# Substitutions in a nanobody against a DinB-like protein

The nanobody covers a largely hydrophobic helical face of a DinB-like domain-containing protein from Flavobacteriales, together with neighbouring loops and a rim of charged residues. All structures and binding effects described here come from computation rather than experiment.

Target: MKYLLTLFLFMSTLFISAQDTVVQTSVNGLLSHNLNQISSLANAFTEEQYDWRPAEGVRSVGEVILHTAAANYFLVSKLGFPIPADVDMAGMEKIKGKQQILEALNKSFAYAIEKIGETKSDDFSKEIDLGFNKLTTVATMMVVLEHTGEHKGQLIAYARANGIKPSWSN

Starting nanobody: QVQLQESGGGLVQPGGSLRLSCAASGSFSSSSFVGWYRQVPGKERELVATIIDNGVSSFADSARGRFTISRGNAKNTVYLQMNNLKPEDTAVYYCWSIRIFDSREATWGQGTQVTVSS

A model of the two together, with the target as the first chain:
């Protein structure tokens, strides 16, 4: 009985500790959903359409995808995680070629998902200065989600302007 | 727009050290990344190191363990400390910064020559 009660308290502690990652898991689930939809849009554009832009001075299809990838690296570096050694930030938005751009997109999301999963719940209330705003660590994780959703919406509009229907909207 | 100026390059023996400085005309506070690239004539610029305002830094494999990057007290200066220099580190070194949300283009300094030879 004594050891059974102690084991029950220990198992309860493990259960509570596992639930401490629900925010990271939830954000990453939505990020994976955004990646799936952005990837579907990115694949639906032709190689030539990657250079299309709605107006001079506005990002092209390819540049929007690459900007989304670049911002992930910046935001997770604000969470304390260095950029991978093989990522060229100065050249990011200049990458050409549909396949190379898709590779950059997938690599960036994989890194952001991994590092959000490594972000500790104990740090959630710590303030981060993003330059344009000061937010908590948990809010900064949510900015990754918000920003990728913003550019998903932009790519939906670009797709519609080019006669492309998002695969999920039929 | 921020203007960037490098200094501290020169001729050094293999195994020696140099400290490069990058001074901004304004403040790095609006920059997303600040750092260093290098270029060997006839080749593309390659990443050396980056730093952001919270001190988080990244290094290319060729630089890791030998180079360190830091911000100056005034927050308008970035340093690259290069130790155990090798002939293959010979290049023009460029300071660089970018504002991810505001710009599609990086800002570059004019470069400083580092030559490692006996």
């Amino acid at each position: 009985m004594k050891y059974l009660l102690t084991l029950f308290l220990f198992m309860s502690t493990l259960f509570i500790s596992a639930q401490d990652t629900v925010v990271q898991t939830s954000v990453n689930g939505l990020l994976s959903h955004n990646l799936n939809q952005i990837s579907s849009l990115a694949n639906a554009f032709t190689e030539e359409q990657y250079d299309w832009r709605p107006a001079e001075g506005v990002r092209s299809v390819g540049e929007v995808i690459l900007h989304t990838a670049a911002a992930n690296y910046f935001l997770v570096s604000k969470l304390g995680f260095p950029i991978p050694a093989d990522v060229d930030m100065a050249g990011m938005e200049k990458i050409k070629g549909k396949q190379q751009i898709l590779e950059a997109l997938n690599k960036s999301f994989a890194y952001a998902i991994e590092k959000i999963g490594e972000t500790k719940s104990d740090d959630f209330s710590k303030e981060i200065d993003l330059g344009f705003n000061k937010l908590t660590t948990v809010a900064t994780m949510m900015v990754v989600l918000e920003h990728t959703g913003e550019h998903k919406g932009q790519l939906i509009a670009y797709a519609r302007a080019n006669g492309i229907k998002p695969s999920w909207s039929n | 727009q921020v203007q960037l100026q490098e200094s501290g390059g020169g001729l050094v023996q293999p195994g020696g050290s140099l400290r490069l400085s990058c001074a901004a005309s304004g403040s790095f506070s609006s920059s997303s990344f600040v750092g260093w690239y290098r270029q060997v004539p006839g080749k593309e610029r390659e990443l050396v190191a980056t730093i952001i305002d919270n001190g988080v830094s990244s290094f290319a494999d060729s630089a890791r363990g030998r180079f360190t990057i830091s911000r100056g007290n005034a927050k308008n200066t970035v340093y690259l400390q290069m130790n155990n220099l090798k002939p293959e580190d010979t290049a023009v070194y460029y300071c660089w910064s970018i504002r991810i949300f505001d710009s599609r283009e990086a800002t570059w300094g004019q470069g400083t020559q580092v030559t490692v030879s006996s």

Numbering is sequential along each chain rather than by an antibody scheme. Initially, the binder's CDR1 and CDR3 loops meet around target F74, CDR2 follows target S77 to I83, and the framework reaches target D88 and A90. Each round modifies the working design, the best so far, and is compared with it.

1. S58→T, I100→V and R104→P together are predicted to stabilize the complex, and all are kept. Binder T58 retains the hydrogen bond to the target's I83 backbone and adds contact with A85. Binder V100 still covers target A70 and A71 and also meets F74. Binder P104 rests against target E93, giving up arginine's salt bridge with target E63 but also its possible repulsion from target R53. Their contributions cannot be separated.

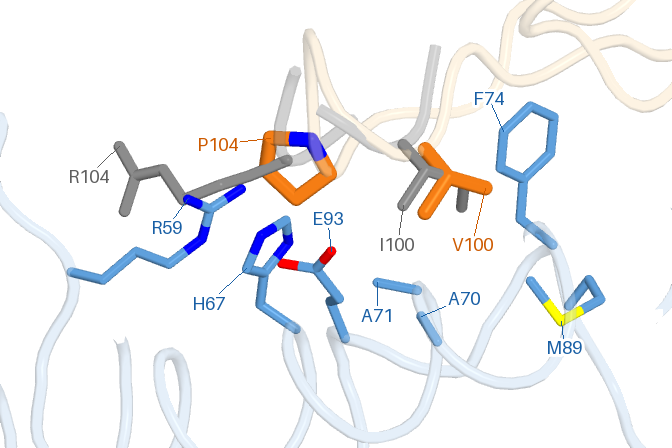
I100→V and R104→P near target A70, A71, F74 and E93, with old side chains gray, new ones orange and target residues blue. Dashes in these pictures mark polar contacts in a single prediction; the discussion ignores those that don't recur across predictions.

2. T58→L scores far below the working design and is discarded. No reliable binding arrangement emerges. Leucine lacks the hydroxyl with which serine and threonine can bond to the target's I83 backbone, and its bulk may also crowd that loop.

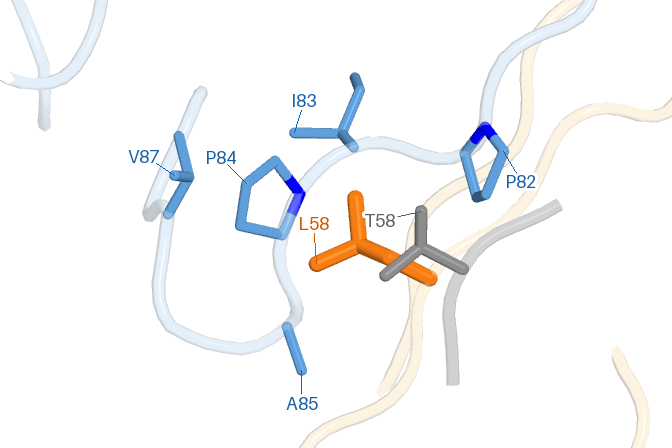
T58→L beside target P82, I83 and A85.

3. With S31→V, F33→E and N54→L, computed binding goes down sharply, and none is kept. The nanobody's placement becomes uncertain. Glutamate would put a charge where binder F33 met the hydrophobic target residues F74, I83 and M89, while leucine cannot reproduce binder N54's hydrogen bond to the target's S77 backbone. Either could contribute.

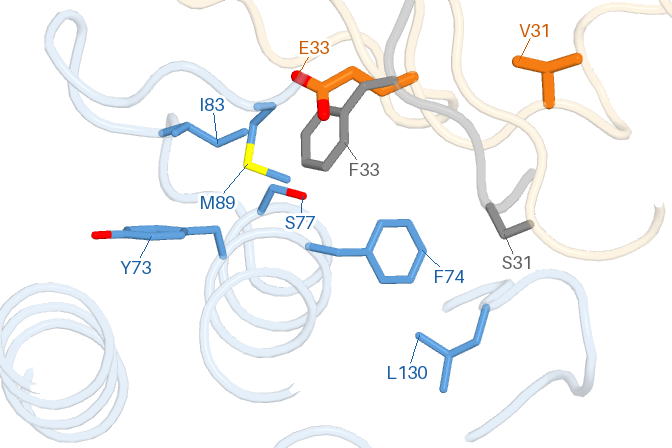
F33→E and S31→V, overlaid on the earlier pose, near target F74, I83 and M89.

4. S32→D leaves computed binding about level and is not adopted. Serine only grazes target F74, and aspartate finds no lasting partner, suggesting a peripheral position. A new hydrogen bond from binder S31 to the target's L130 backbone brings no evident net gain.

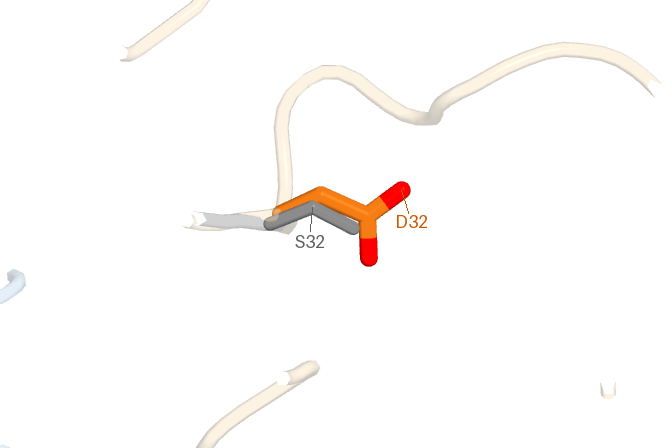
S32→D, with no target residue near enough to draw.

5. S31→T, D53→Y and T58→V are predicted to destabilize the complex severely and are dropped. The model cannot place this variant with confidence. The new side chains can preserve neither binder D53's salt bridge with target K78 nor binder T58's hydrogen bond, a plausible double cost.

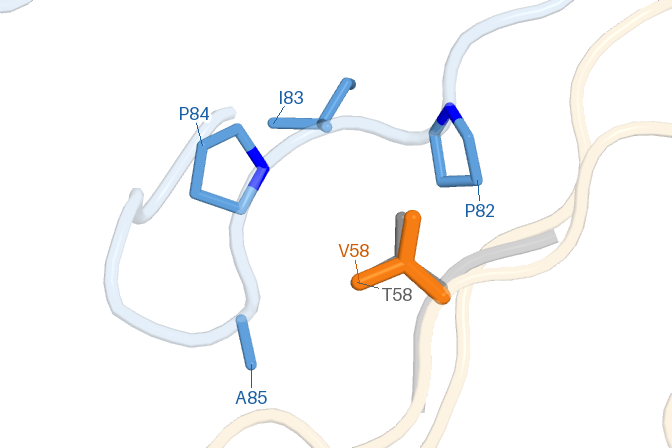
T58→V, overlaid on the earlier pose, beside target P82, I83 and A85.

6. S31→G with E105→D scores above the working design and replaces it. Glycine lies lightly against target F74, L130 and G131, while neighbouring binder S30 gains a hydrogen bond to the target's G131 backbone. Binder D105 keeps the salt bridge with target K94. Glycine may let CDR1 settle closer, although the shorter acid could also contribute.

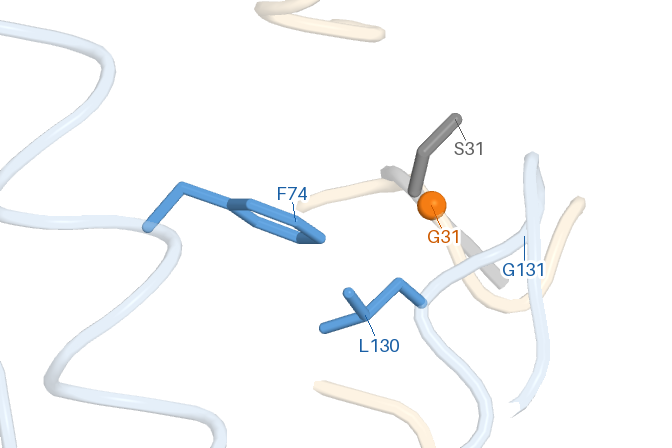
S31→G near target F74, L130 and G131.

7. Computed binding goes down with D53→A and P104→A, so both are discarded. Binder A53 loses the salt bridge with target K78, a likely cost. Binder A104 still contacts target E93, though losing proline may loosen CDR3.

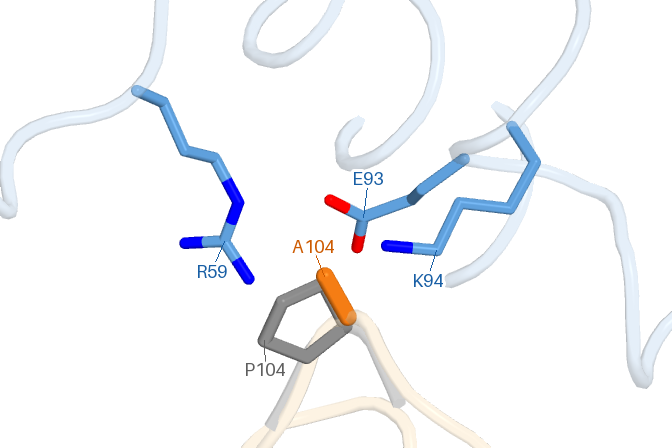
P104→A near target R59, E93 and K94.

8. G31→N, I52→T and V100→I score far below the working design, which stands. Binder I52 lay against target S77 and K78; threonine merely brushes S77, and binder N54 loses its hydrogen bond. This looser CDR2 contact may outweigh binder I100's added reach to target M89. Binder N31, like glycine, makes only faint contacts.

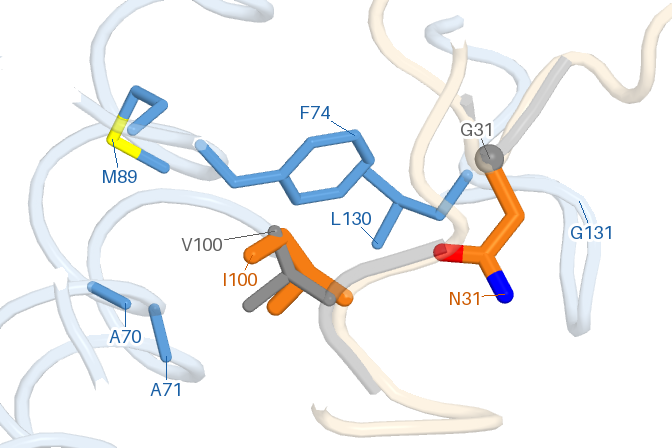
V100→I and G31→N near target A70, F74, M89 and L130.

9. V56→E alone is predicted to destabilize the complex greatly and is rejected. Valine covers target G80 and P82, whereas glutamate keeps only P82 and gains no salt bridge. Binder N54's hydrogen bond also shifts from the backbone of target S77 to that of G80. A charge appears poorly suited to this uncharged loop.

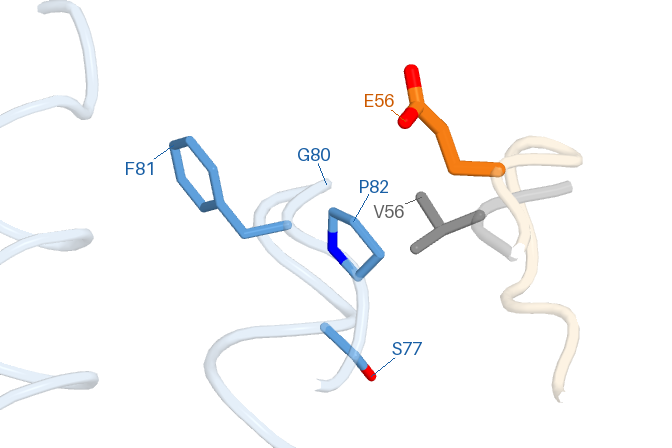
V56→E beside target S77, G80 and P82.

10. With F33→V, computed binding goes up, and the substitution is carried forward. Valine retains target F74 and I83 but releases S77 and M89. Binder L47 and A106 gain contacts with target A85 and A90, respectively, although binder Y37 loses its hydrogen bond to A90 and binder V100 leaves F74. The smaller hydrophobic side chain may let the whole nanobody seat better.

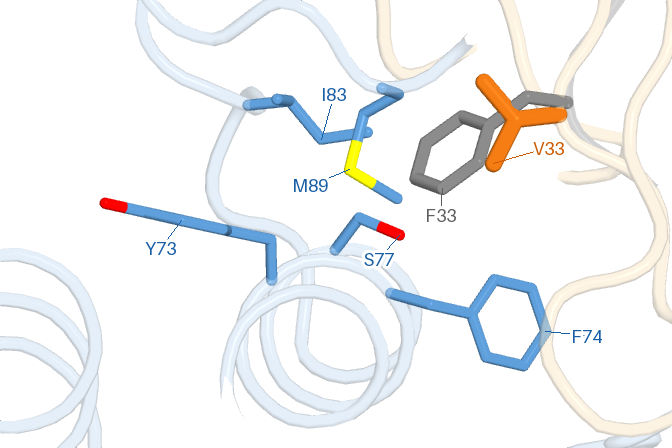
F33→V among target F74, S77, I83 and M89.

11. I52→T, N54→D and V100→W score far below the working design and are not retained. Without a dependable model of the complex, the cause is uncertain. Tryptophan may be too large for valine's place over target A70 and A71, and both CDR2 substitutions alter residues that held target S77.

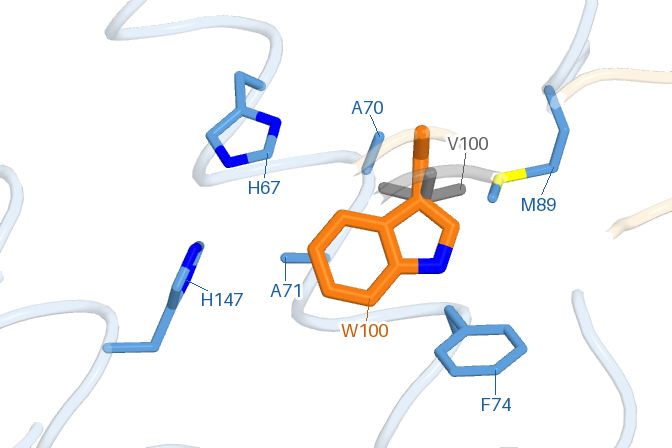
V100→W near target H67, A70, A71 and F74.

12. G31→P, N54→K and V56→I send computed binding steeply down and are discarded. Proline gains contact with target F132, but binder S30 loses its hydrogen bond to target D129. Lysine forfeits the bond to target S77, and isoleucine loses target G80. The added hydrophobic contact apparently fails to offset these losses.

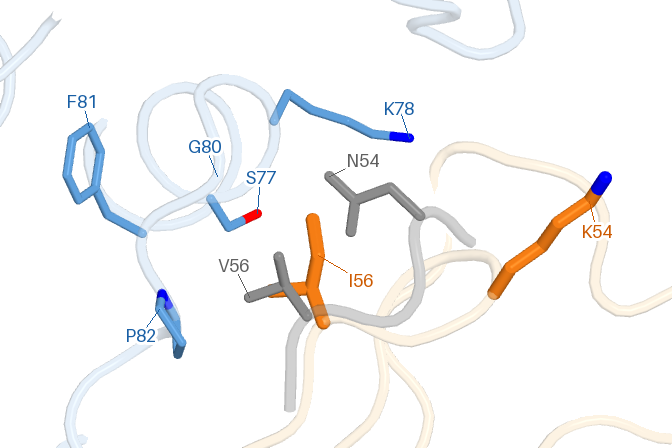
V56→I and N54→K beside target S77, G80 and P82.

13. V56→I and D105→P are predicted to destabilize the complex, leaving the working design unchanged. Proline removes the salt bridge with target K94. Isoleucine keeps valine's partners, yet binder I52 loses target K78 and binder N54 loses its hydrogen bond, so either substitution could be responsible.

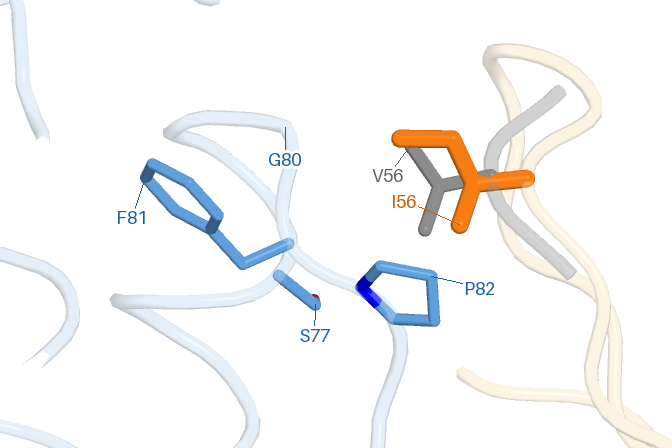
V56→I beside target S77, G80 and P82.

14. G31→R with V100→F scores below the working design and is set aside. Arginine lies against target F74 and L130, and phenylalanine adds target F74 and M89, while binder P104 loses target E93. These mostly richer contacts do not readily explain the decline.

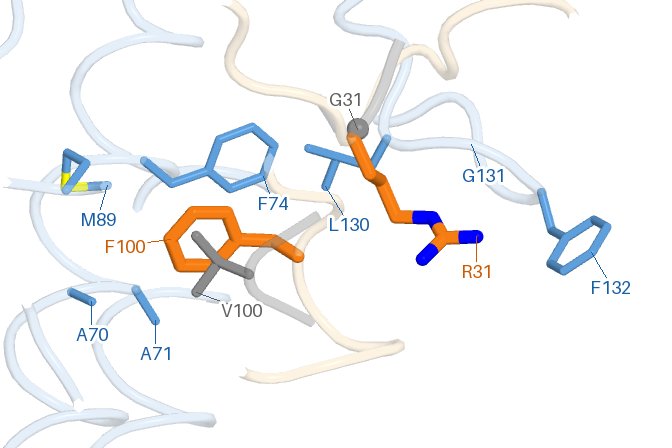
V100→F and G31→R near target A70, F74, M89 and L130.

15. After N54→V, S57→T and F101→L, computed binding goes down, and none is kept. Leucine retains target A71, F74 and F132 but misses L75 and H147, which the aromatic ring reached. Valine loses the hydrogen bond to target S77, while binder position 57 stays marginal beside target P82. Both losses plausibly matter.

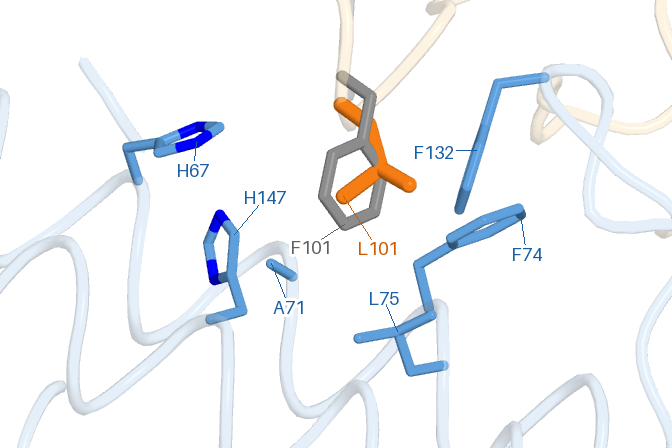
F101→L among target A71, F74, L75, F132 and H147.

16. N54→Y is predicted to destabilize the complex and is rejected. Tyrosine makes no persistent target contact, and binder I52 slips from target K78. This isolated substitution supports the inference that asparagine's hydrogen bond to the target's S77 backbone helps position CDR2.

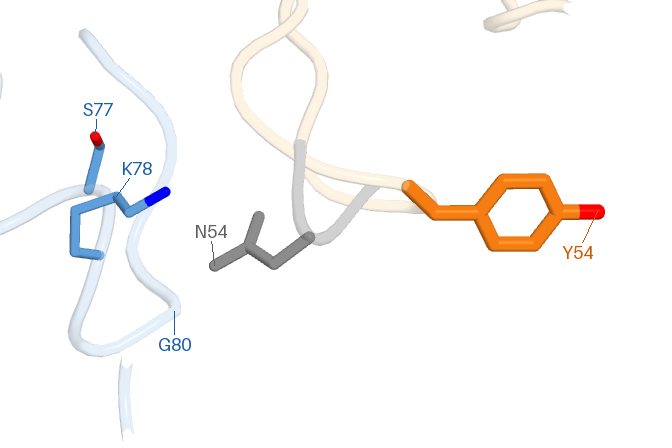
N54→Y beside target S77, K78 and G80.

The best design is the one from round 10, carrying S31→G, F33→V, S58→T, I100→V, R104→P and E105→D. Its computed binding is far above that of the starting nanobody, and its interface is modelled with confidence.

Final nanobody: QVQLQESGGGLVQPGGSLRLSCAASGSFSSGSVVGWYRQVPGKERELVATIIDNGVSTFADSARGRFTISRGNAKNTVYLQMNNLKPEDTAVYYCWSIRVFDSPDATWGQGTQVTVSS

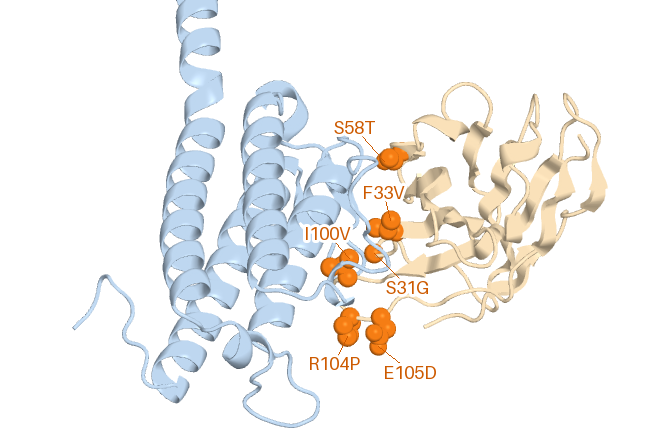
The final complex, with the target pale blue, the binder pale orange and side chains that differ from the start as orange spheres.

The predictions favor a hydrophobic centre of carefully sized side chains. Aromatic binder F101 spans target A71, F74, L75, F132 and H147, while valine suits binder position 33 better than phenylalanine. Binder I52, V56 and V100 supply aliphatic contacts, and binder W96, A106 and W108 surround target A90.

Around this centre, the predictions favor short polar side chains with defined partners. Binder N54 and T58 bond to the target backbone at S77 and I83, binder D53 and D105 pair with target K78 and K94, and binder S30 bonds to target D129 and G131. The framework's Y37 adds a hydrogen bond to target D88. Binder G31, V100 and P104 belong to favored combinations, though none is tested alone. The clearest things to avoid in the binder are leucine at 58, glutamate at 56 and tyrosine at 54; combined substitutions also argue against removing either salt bridge or enlarging positions 31 and 100.